Client: The target is acylphosphatase, with this sequence: MIHKEILVKGKVQGVYFRATAKSVADKMGIRGAVKNTPDGHVWIAAEGPEGVLEEFIDWCRYGPSGAEVSHLEVTEGPLRHYPDFDILRK

The starting nanobody, numbered sequentially like the target, is: QVQLVESGGGLVQPGGSLRLSCAASGFTIGDYSMIWVRQAPGKGPEWIAYIFSRGTVIRDDSTKGRFTISRDNAKNTLYLQMTSLKPEDTALYYCARVTRTDEILAYRGPGTQVTVSS

A model of the two together, with the target as the first chain:
Amino acid sequence: MIHKEILVKGKVQGVYFRATAKSVADKMGIRGAVKNTPDGHVWIAAEGPEGVLEEFIDWCRYGPSGAEVSHLEVTEGPLRHYPDFDILRK
Amino acid sequence: QVQLVESGGGLVQPGGSLRLSCAASGFTIGDYSMIWVRQAPGKGPEWIAYIFSRGTVIRDDSTKGRFTISRDNAKNTLYLQMTSLKPEDTALYYCARVTRTDEILAYRGPGTQVTVSS
């Protein structure tokens, strides 16, 4: 079990990114959270097995079909022990 | 050597169905995420279906559930079942192995043409 934080940059808000990420995460057994940032990005915290998270991050480079992902920033951090995968509101 | 070869395209009338195949060699298809992409003339590439190595599927909402990705690991083959085809589905369709975040080389097939016309 590892913890990754993913900052998704590009044309990524208003394209169902958060809803799609939750659907993918729930199906893959990934726990964490996703939200839109005020500066126009999508932020994701994801916890799960390393191989599963790497495939999830690979998907984030494509996103939903309406998204245009230009850059990912991925960092490792300590486990937060999320109970599920939630879309966060401000 | 990694190879992907698509087949099953052709000319079809509106409302028709096609099943595209993507035969893989040089790797085990079930170990990777795989994607179907289409490219119409004068347009950028558009992914339309995505399958994770564990079998989880994501599809593009623009196809409204008309396209279904699947695979047969015994035949090392990826499929795209297309139904209720429309003229706007006319494109070159190709499969690709999803590139790892730290890789620069993408693997895709040459594609198979789908033309939907009366």
């Amino acid at each position: 079990m590892i913890h990754k934080e993913i900052l998704v940059k590009g044309k990524v808000q208003g394209v169902y990114f958060r809803a799609t990420a939750k659907s993918v995460a729930d199906k893959m057994g990934i726990r964490g959270a996703v939200k839109n940032t005020p500066d126009g990005h999508v932020w994701i915290a994801a916890e799960g097995p390393e191989g599963v998270l790497e495939e999830f991050i690979d998907w984030c480079r494509y996103g939903p079909s309406g998204a245009e992902v230009s850059h990912l920033e991925v960092t490792e951090g300590p486990l937060r022990h999320y109970p599920d995968f939630d879309i966060l509101r401000k | 050597q990694v190879q992907l070869v698509e087949s099953g395209g052709g000319l079809v009338q509106p409302g028709g169905s096609l099943r595209l195949s993507c035969a893989a060699s040089g790797f085990t298809i079930g170990d990777y995420s795989m994607i179907w992409v289409r490219q119409a003339p004068g347009k950028g590439p558009e992914w339309i279906a995505y399958i994770f190595s564990r079998g989880t599927v994501i599809r593009d909402d623009s196809t409204k559930g008309r396209f279904t990705i699947s695979r047969d690991n015994a035949k090392n083959t990826l499929y795209l079942q297309m139904t209720s085809l429309k003229p706007e589905d006319t494109a070159l369709y190709y499969c690709a192995r999803v590139t790892r975040t730290d890789e620069i080389l993408a693997y895709r097939g040459p594609g198979t043409q789908v033309t939907v016309s009366s």

Consultant: None of these binders has been made or assayed, so every structure and outcome is a prediction.

Client: What does S33R/Y50F do to the nanobody?

Consultant: It is predicted to bind far worse than the starting design. Originally, S33 in CDR1 hydrogen-bonds to target E55, while Y50 in CDR2 lies against target W59 and Y62 and hydrogen-bonds to the W59 backbone. The candidate has no reliable bound structure. Phenylalanine lacks the hydroxyl and arginine is much larger than serine, so either could be responsible.

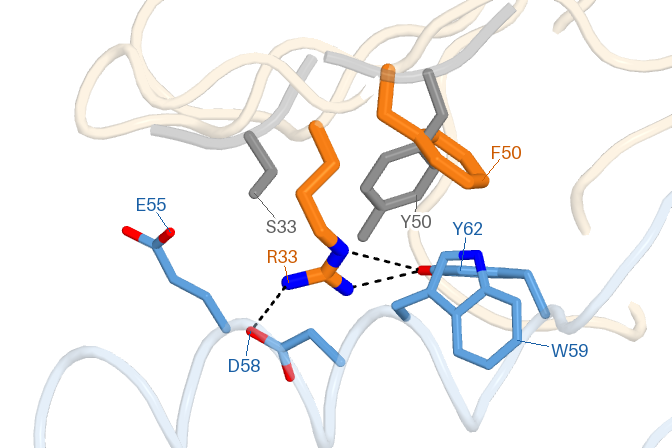
Binder mutations S33R/Y50F, with old side chains in gray, new ones in orange and target E55, D58, W59 and Y62 in blue. Throughout, dashed lines are the polar contacts of just the one model drawn; some don't hold up in repeat predictions, and the text doesn't count them.

Client: How about F52W in CDR2?

Consultant: Predicted affinity decreases sharply. F52 sits among target V24, M28, E55 and W59, a largely hydrophobic patch on the helices. With tryptophan, the binder's placement becomes uncertain, which suggests that the patch cannot accommodate the larger ring.

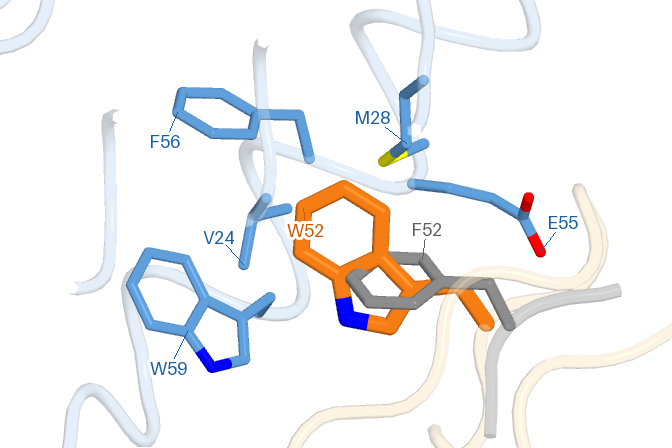
F52W, laid onto the earlier design's pose, with target V24, M28, E55 and W59.

Client: And T101S in CDR3?

Consultant: It scores about level with the incumbent, still the starting design, and is not kept. T101 hydrogen-bonds to target D58 through backbone and side chain, and leans on target R61. Serine only grazes both, and the bond from binder S33 to target E55 also disappears. These contacts apparently contribute little.

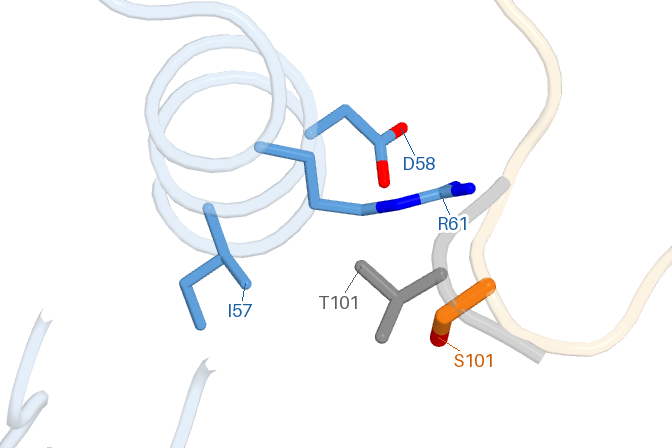
T101S beside target I57, D58 and R61.

Client: What happens with S53H/I58L, both in CDR2?

Consultant: This candidate scores far below the incumbent. Binder S53 makes backbone and side-chain hydrogen bonds to target E55, and binder I58 rests against target V24 and W59. No dependable complex emerges for the pair. Histidine may crowd E55, or leucine's different branching may fit poorly, but the effects cannot be separated.

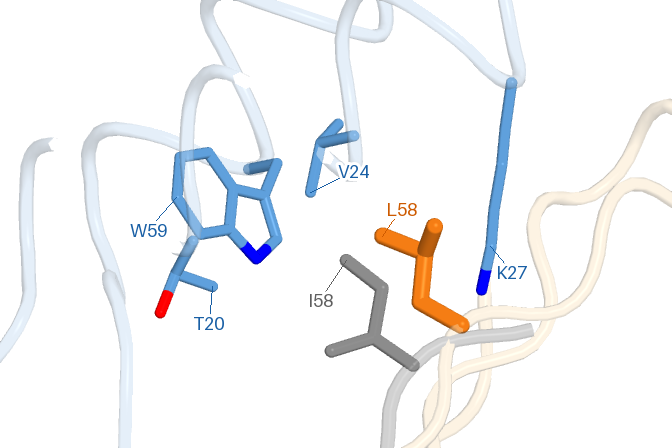
I58L with target T20, V24, K27 and W59.

Client: Suppose the mutations are S33R/Y50I.

Consultant: The predicted affinity decreases steeply, and the new contacts cannot be assigned. Isoleucine offers neither Y50's ring for target W59 and Y62 nor its hydroxyl for the W59 backbone. However, arginine again replaces the small serine beside target E55, so the loss cannot be pinned on binder position 50.

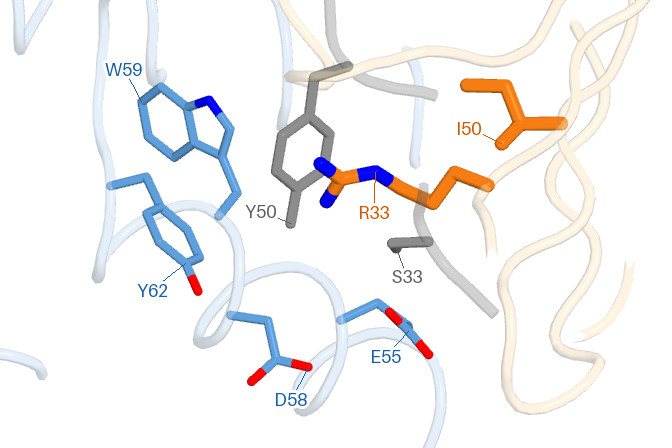
S33R/Y50I near target E55, D58, W59 and Y62.

Client: What about V98H in CDR3?

Consultant: It is predicted to bind worse. V98 only brushes target D58 and Y62, yet histidine leaves the binder without a trustworthy placement. Such light contacts do not explain the loss, though a larger, more polar side chain might disturb the base of the loop.

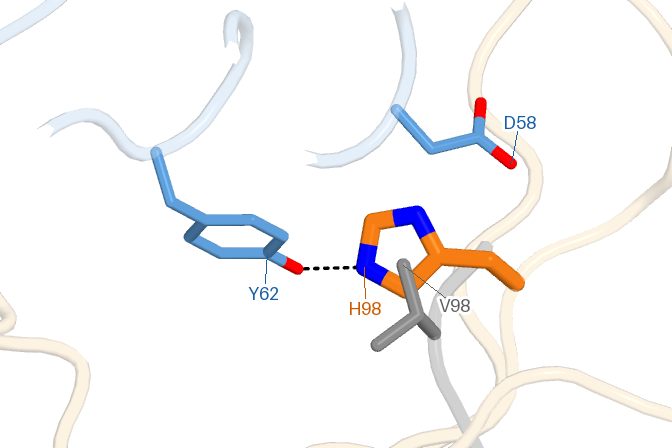
V98H next to target D58 and Y62.

Client: How does Y50M/V98W compare?

Consultant: It scores far below the incumbent, with no clear binding geometry. Methionine is hydrophobic but cannot reproduce Y50's flat ring or its bond to the target W59 backbone. Tryptophan adds considerable bulk where valine just reaches target D58 and Y62. Both mutations may contribute.

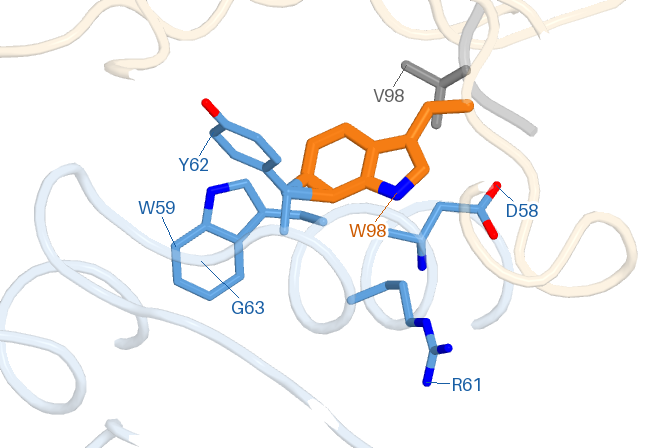
V98W with target D58, W59, R61 and Y62.

Client: What does I58Y do alone?

Consultant: Predicted affinity decreases. The binder's isoleucine provides a compact hydrophobic contact with target V24 and W59, whereas the tyrosine candidate cannot be positioned with confidence. The longer aromatic side chain seems to fit less well, at least in this sequence.

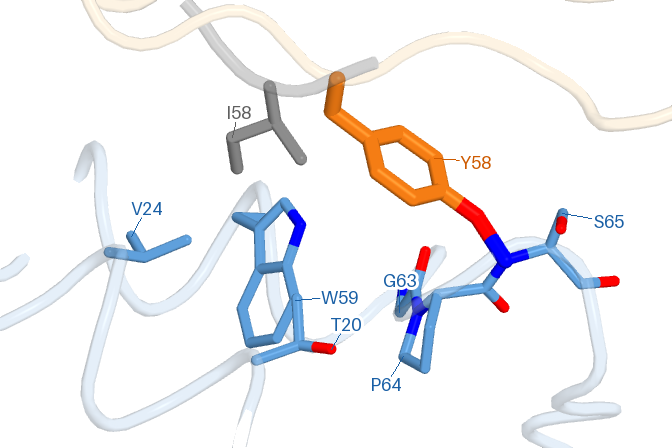
I58Y among target T20, V24, W59 and P64.

Client: And R54S/T99N, spanning CDR2 and CDR3?

Consultant: That pair is predicted to bind much worse. In the incumbent, R54 hydrogen-bonds to the backbone of target M28, and T99 lightly meets target D58 and Y62. The candidate's contacts are unresolved. Serine probably lacks the reach of arginine, but asparagine could also alter the shape of CDR3.

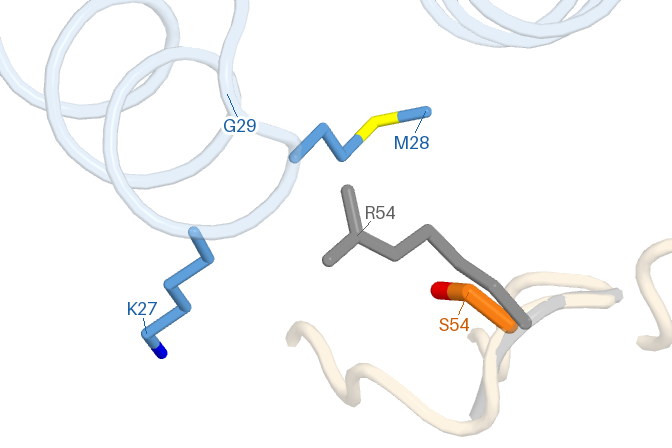
R54S, laid onto the earlier design's pose, with target K27, M28 and G29.

Client: What comes of T56V/I104L, in those same loops?

Consultant: Predicted affinity increases, and this candidate becomes the incumbent. T56 touches target K27, while valine reaches both K27 and M28. Exchanging a hydroxyl for a methyl plausibly suits methionine and the hydrocarbon stem of lysine. In CDR3, I104 has no consistent target contact, but leucine settles against target Y62. Both add nonpolar packing, so neither gets sole credit.

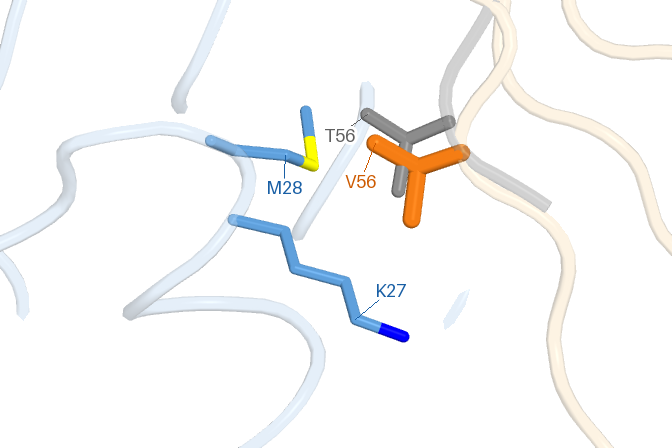
T56V beside target K27 and M28.

Client: With those carried forward, what does Y50E do?

Consultant: It scores far below the new incumbent and yields no reliable complex. Glutamate removes the ring that lies against target W59 and Y62, and cannot donate tyrosine's hydrogen bond to the W59 backbone. It would also bring negative charge near target E55 and D58. As a lone mutation, it points directly to the importance of this position.

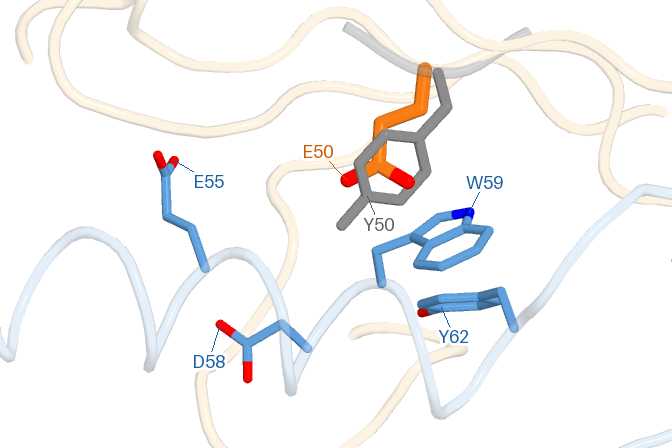
Y50E, laid onto the earlier design's pose, with target E55, D58, W59 and Y62.

Client: How does S53A fare?

Consultant: It is predicted to bind better and is carried forward. Alanine keeps the backbone hydrogen bond to target E55 and gives up the side-chain one, and binder S33 loses its bond to E55 too. In exchange, binder R54 now lies against E55 and forms a salt bridge with it. Removing the hydroxyl may free the glutamate for a more favorable, charged partner.

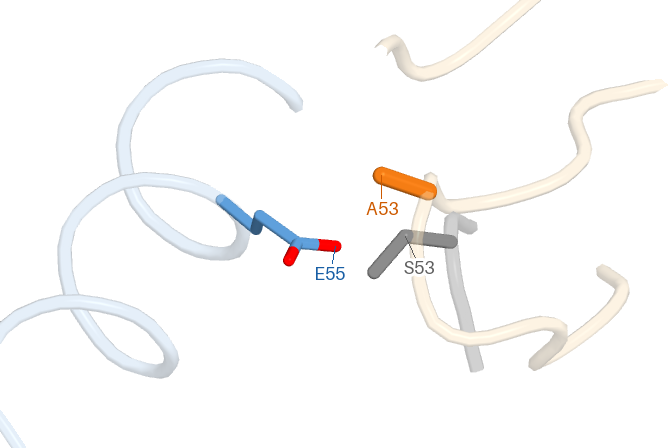
S53A next to target E55.

Client: What about Y50F/F52I?

Consultant: Predicted affinity decreases greatly, and the bound arrangement is uncertain. Y50F removes the hydroxyl that bonds to the target W59 backbone, while F52I removes the ring nestled among target V24, M28, E55 and W59. Hydrophobicity alone seems insufficient for this pair of positions, although each mutation's share is unknown.

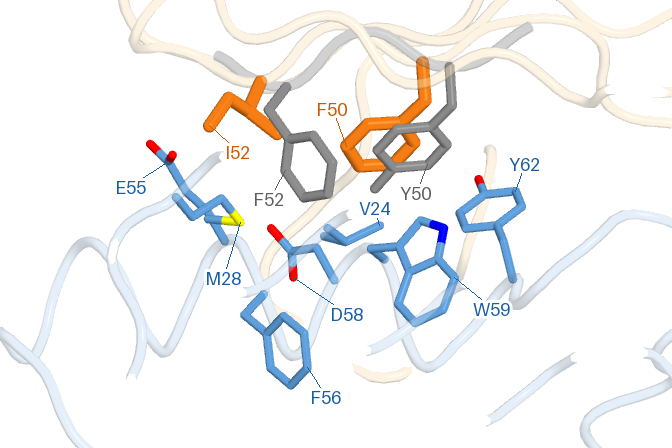
Y50F/F52I with target V24, M28, E55, W59 and Y62.

Client: And V57T in CDR2?

Consultant: This one scores above the incumbent and replaces it. Valine and threonine both hydrogen-bond to target K27 through their backbone, so the local contacts do not explain the gain. Elsewhere, framework residue W47 picks up packing against target S65. Threonine has a similar shape with more polarity, and any benefit may be indirect.

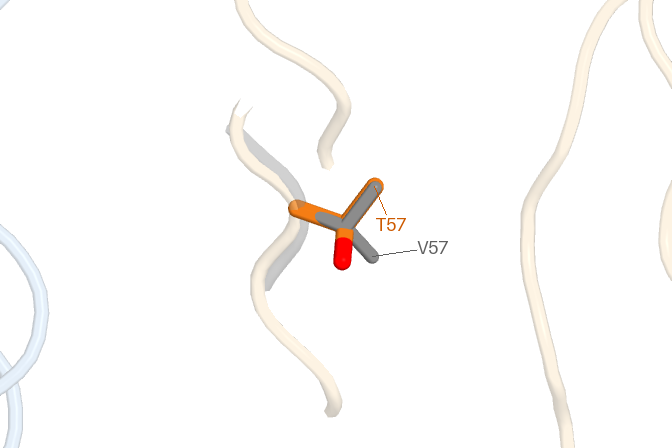
V57T, with no target residue close enough to be drawn.

Client: Where does R54G/V98L land?

Consultant: It scores far below the incumbent. By now, R54 lies along target M28, V52 and E55, holding E55 with a salt bridge and a backbone hydrogen bond, while V98 rests on target Y62. The candidate has no credible placement. Glycine removes the arginine side chain and may loosen CDR2, though leucine could also crowd Y62.

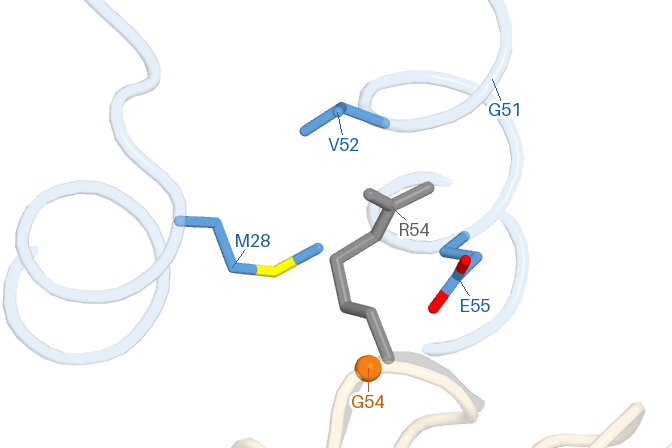
R54G, laid onto the earlier design's pose, with target M28, G51, V52 and E55.

Client: What is the effect of T99F?

Consultant: The candidate is predicted to bind far worse. T99 hydrogen-bonds through its backbone to target Y62, whereas phenylalanine merely skims target D58. Other hydrogen bonds vanish too: binder W47 to the target Y62 backbone, binder Y50 to the target W59 backbone, and the binder R54 backbone to target E55. Such widespread losses suggest that the bulky ring shifts the whole interface.

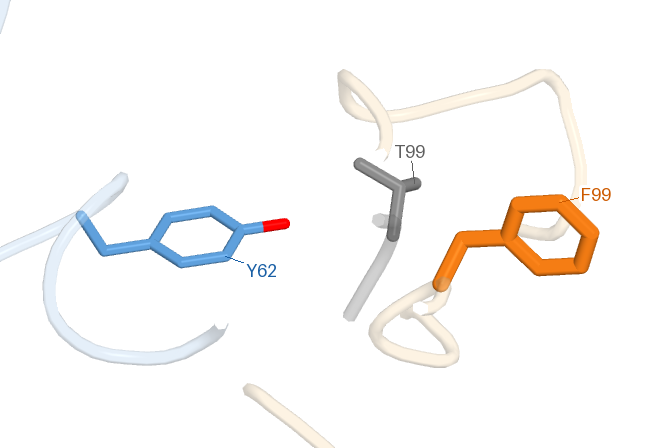
T99F beside target Y62.

Client: How about F52N?

Consultant: There is a large decrease in predicted affinity, with no well-defined complex. Small, polar asparagine is presumably a poor substitute for a ring against target V24, M28 and W59. Taken with the tryptophan and isoleucine candidates, this suggests that the patch selects for both shape and hydrophobicity.

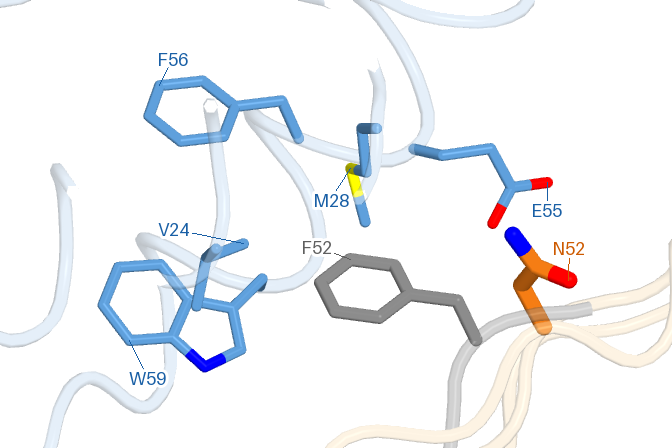
F52N among target V24, M28, E55 and W59.

Client: What does D102G/L105Y do in CDR3?

Consultant: It is predicted to bind worse. Neither original residue contacts the target consistently. Glycine adds a backbone hydrogen bond to target R61, and tyrosine meets target Y62. However, binder W47 trades its packing and hydrogen bond with Y62 for a bond to the target G63 backbone, and binder R54 leaves target M28. The new contacts may come at the expense of better ones.

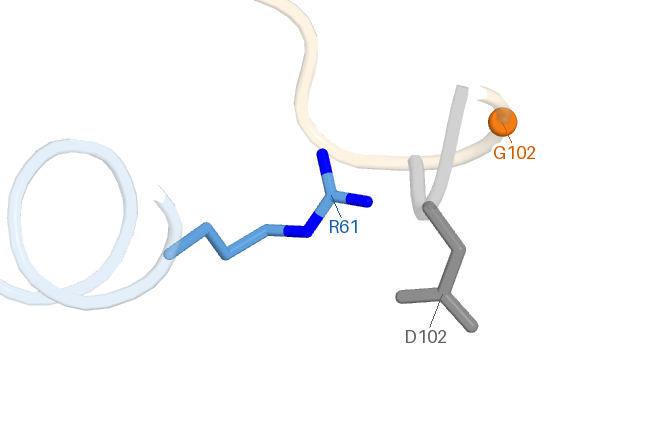
D102G near target R61.

Client: And I58Y/R100H?

Consultant: Predicted affinity is essentially unchanged, so the incumbent stays. Tyrosine touches target T20 and V24, where isoleucine touches V24 and W59. In CDR3, histidine replaces R100's salt bridges to target E54 and D58 with a hydrogen bond to D58, still resting against it. Binder R54 also loses contact with target M28. I58Y alone scores below the starting design, so either R100H or the intervening mutations may make it tolerable here.

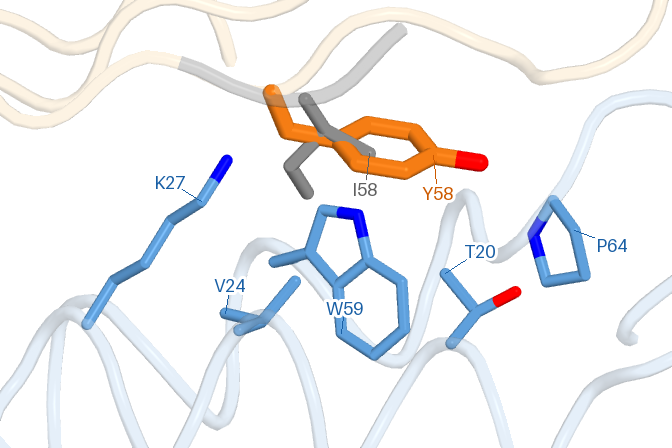
I58Y with target T20, V24, K27 and W59.

Client: Which design comes out best overall?

Consultant: The one carrying S53A/T56V/V57T/I104L, which is predicted to bind far better than the starting design and has a confidently modelled interface. Its sequence is: QVQLVESGGGLVQPGGSLRLSCAASGFTIGDYSMIWVRQAPGKGPEWIAYIFARGVTIRDDSTKGRFTISRDNAKNTLYLQMTSLKPEDTALYYCARVTRTDELLAYRGPGTQVTVSS

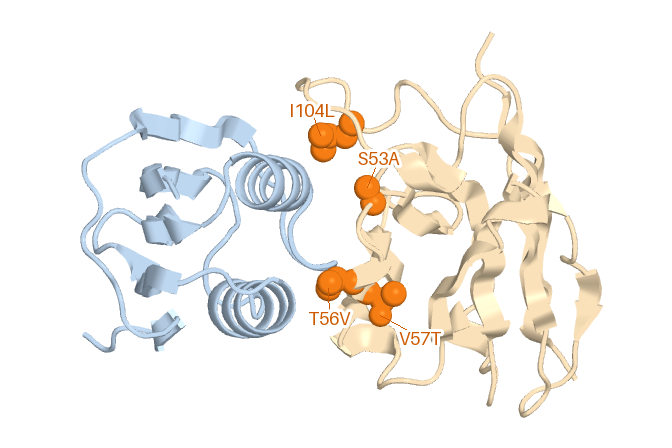
The whole final complex, with the target in pale blue, the binder in pale orange and side chains that differ from the start as orange spheres.

Client: So what does this target want from a binder?

Consultant: The predictions favor an aromatic core in CDR2. That means tyrosine at binder position 50, against target W59 and Y62 and bonded to the W59 backbone, and phenylalanine at 52, against target V24, M28 and W59. Beside them, alanine at 53 and arginine at 54 allow a salt bridge to target E55, which appears more useful than the serine hydrogen bonds it replaces.

Around that core, they favor modest nonpolar side chains: binder V56 on target K27 and M28, binder I58 on target V24 and W59, and binder I35, V98 and L104 around target Y62. The evidence for V56 and L104 comes only as a pair. Threonine is preferred at binder positions 57 and 99, both of which bond to the target through their backbone. Framework residues W47 and D60 hold the target around Y62 and S65, although no candidate varies them. Binder positions 100 and 101 look more tolerant.

The predictions argue against an acidic residue at binder position 50, a larger ring or small polar residue at 52, and bulky side chains at 98 or 99. Arginine at 33, histidine at 53 and shortening R54 also look unfavorable, though only in combination with other mutations. Overall, they favor small changes that preserve the aromatic core and refine the contacts around it.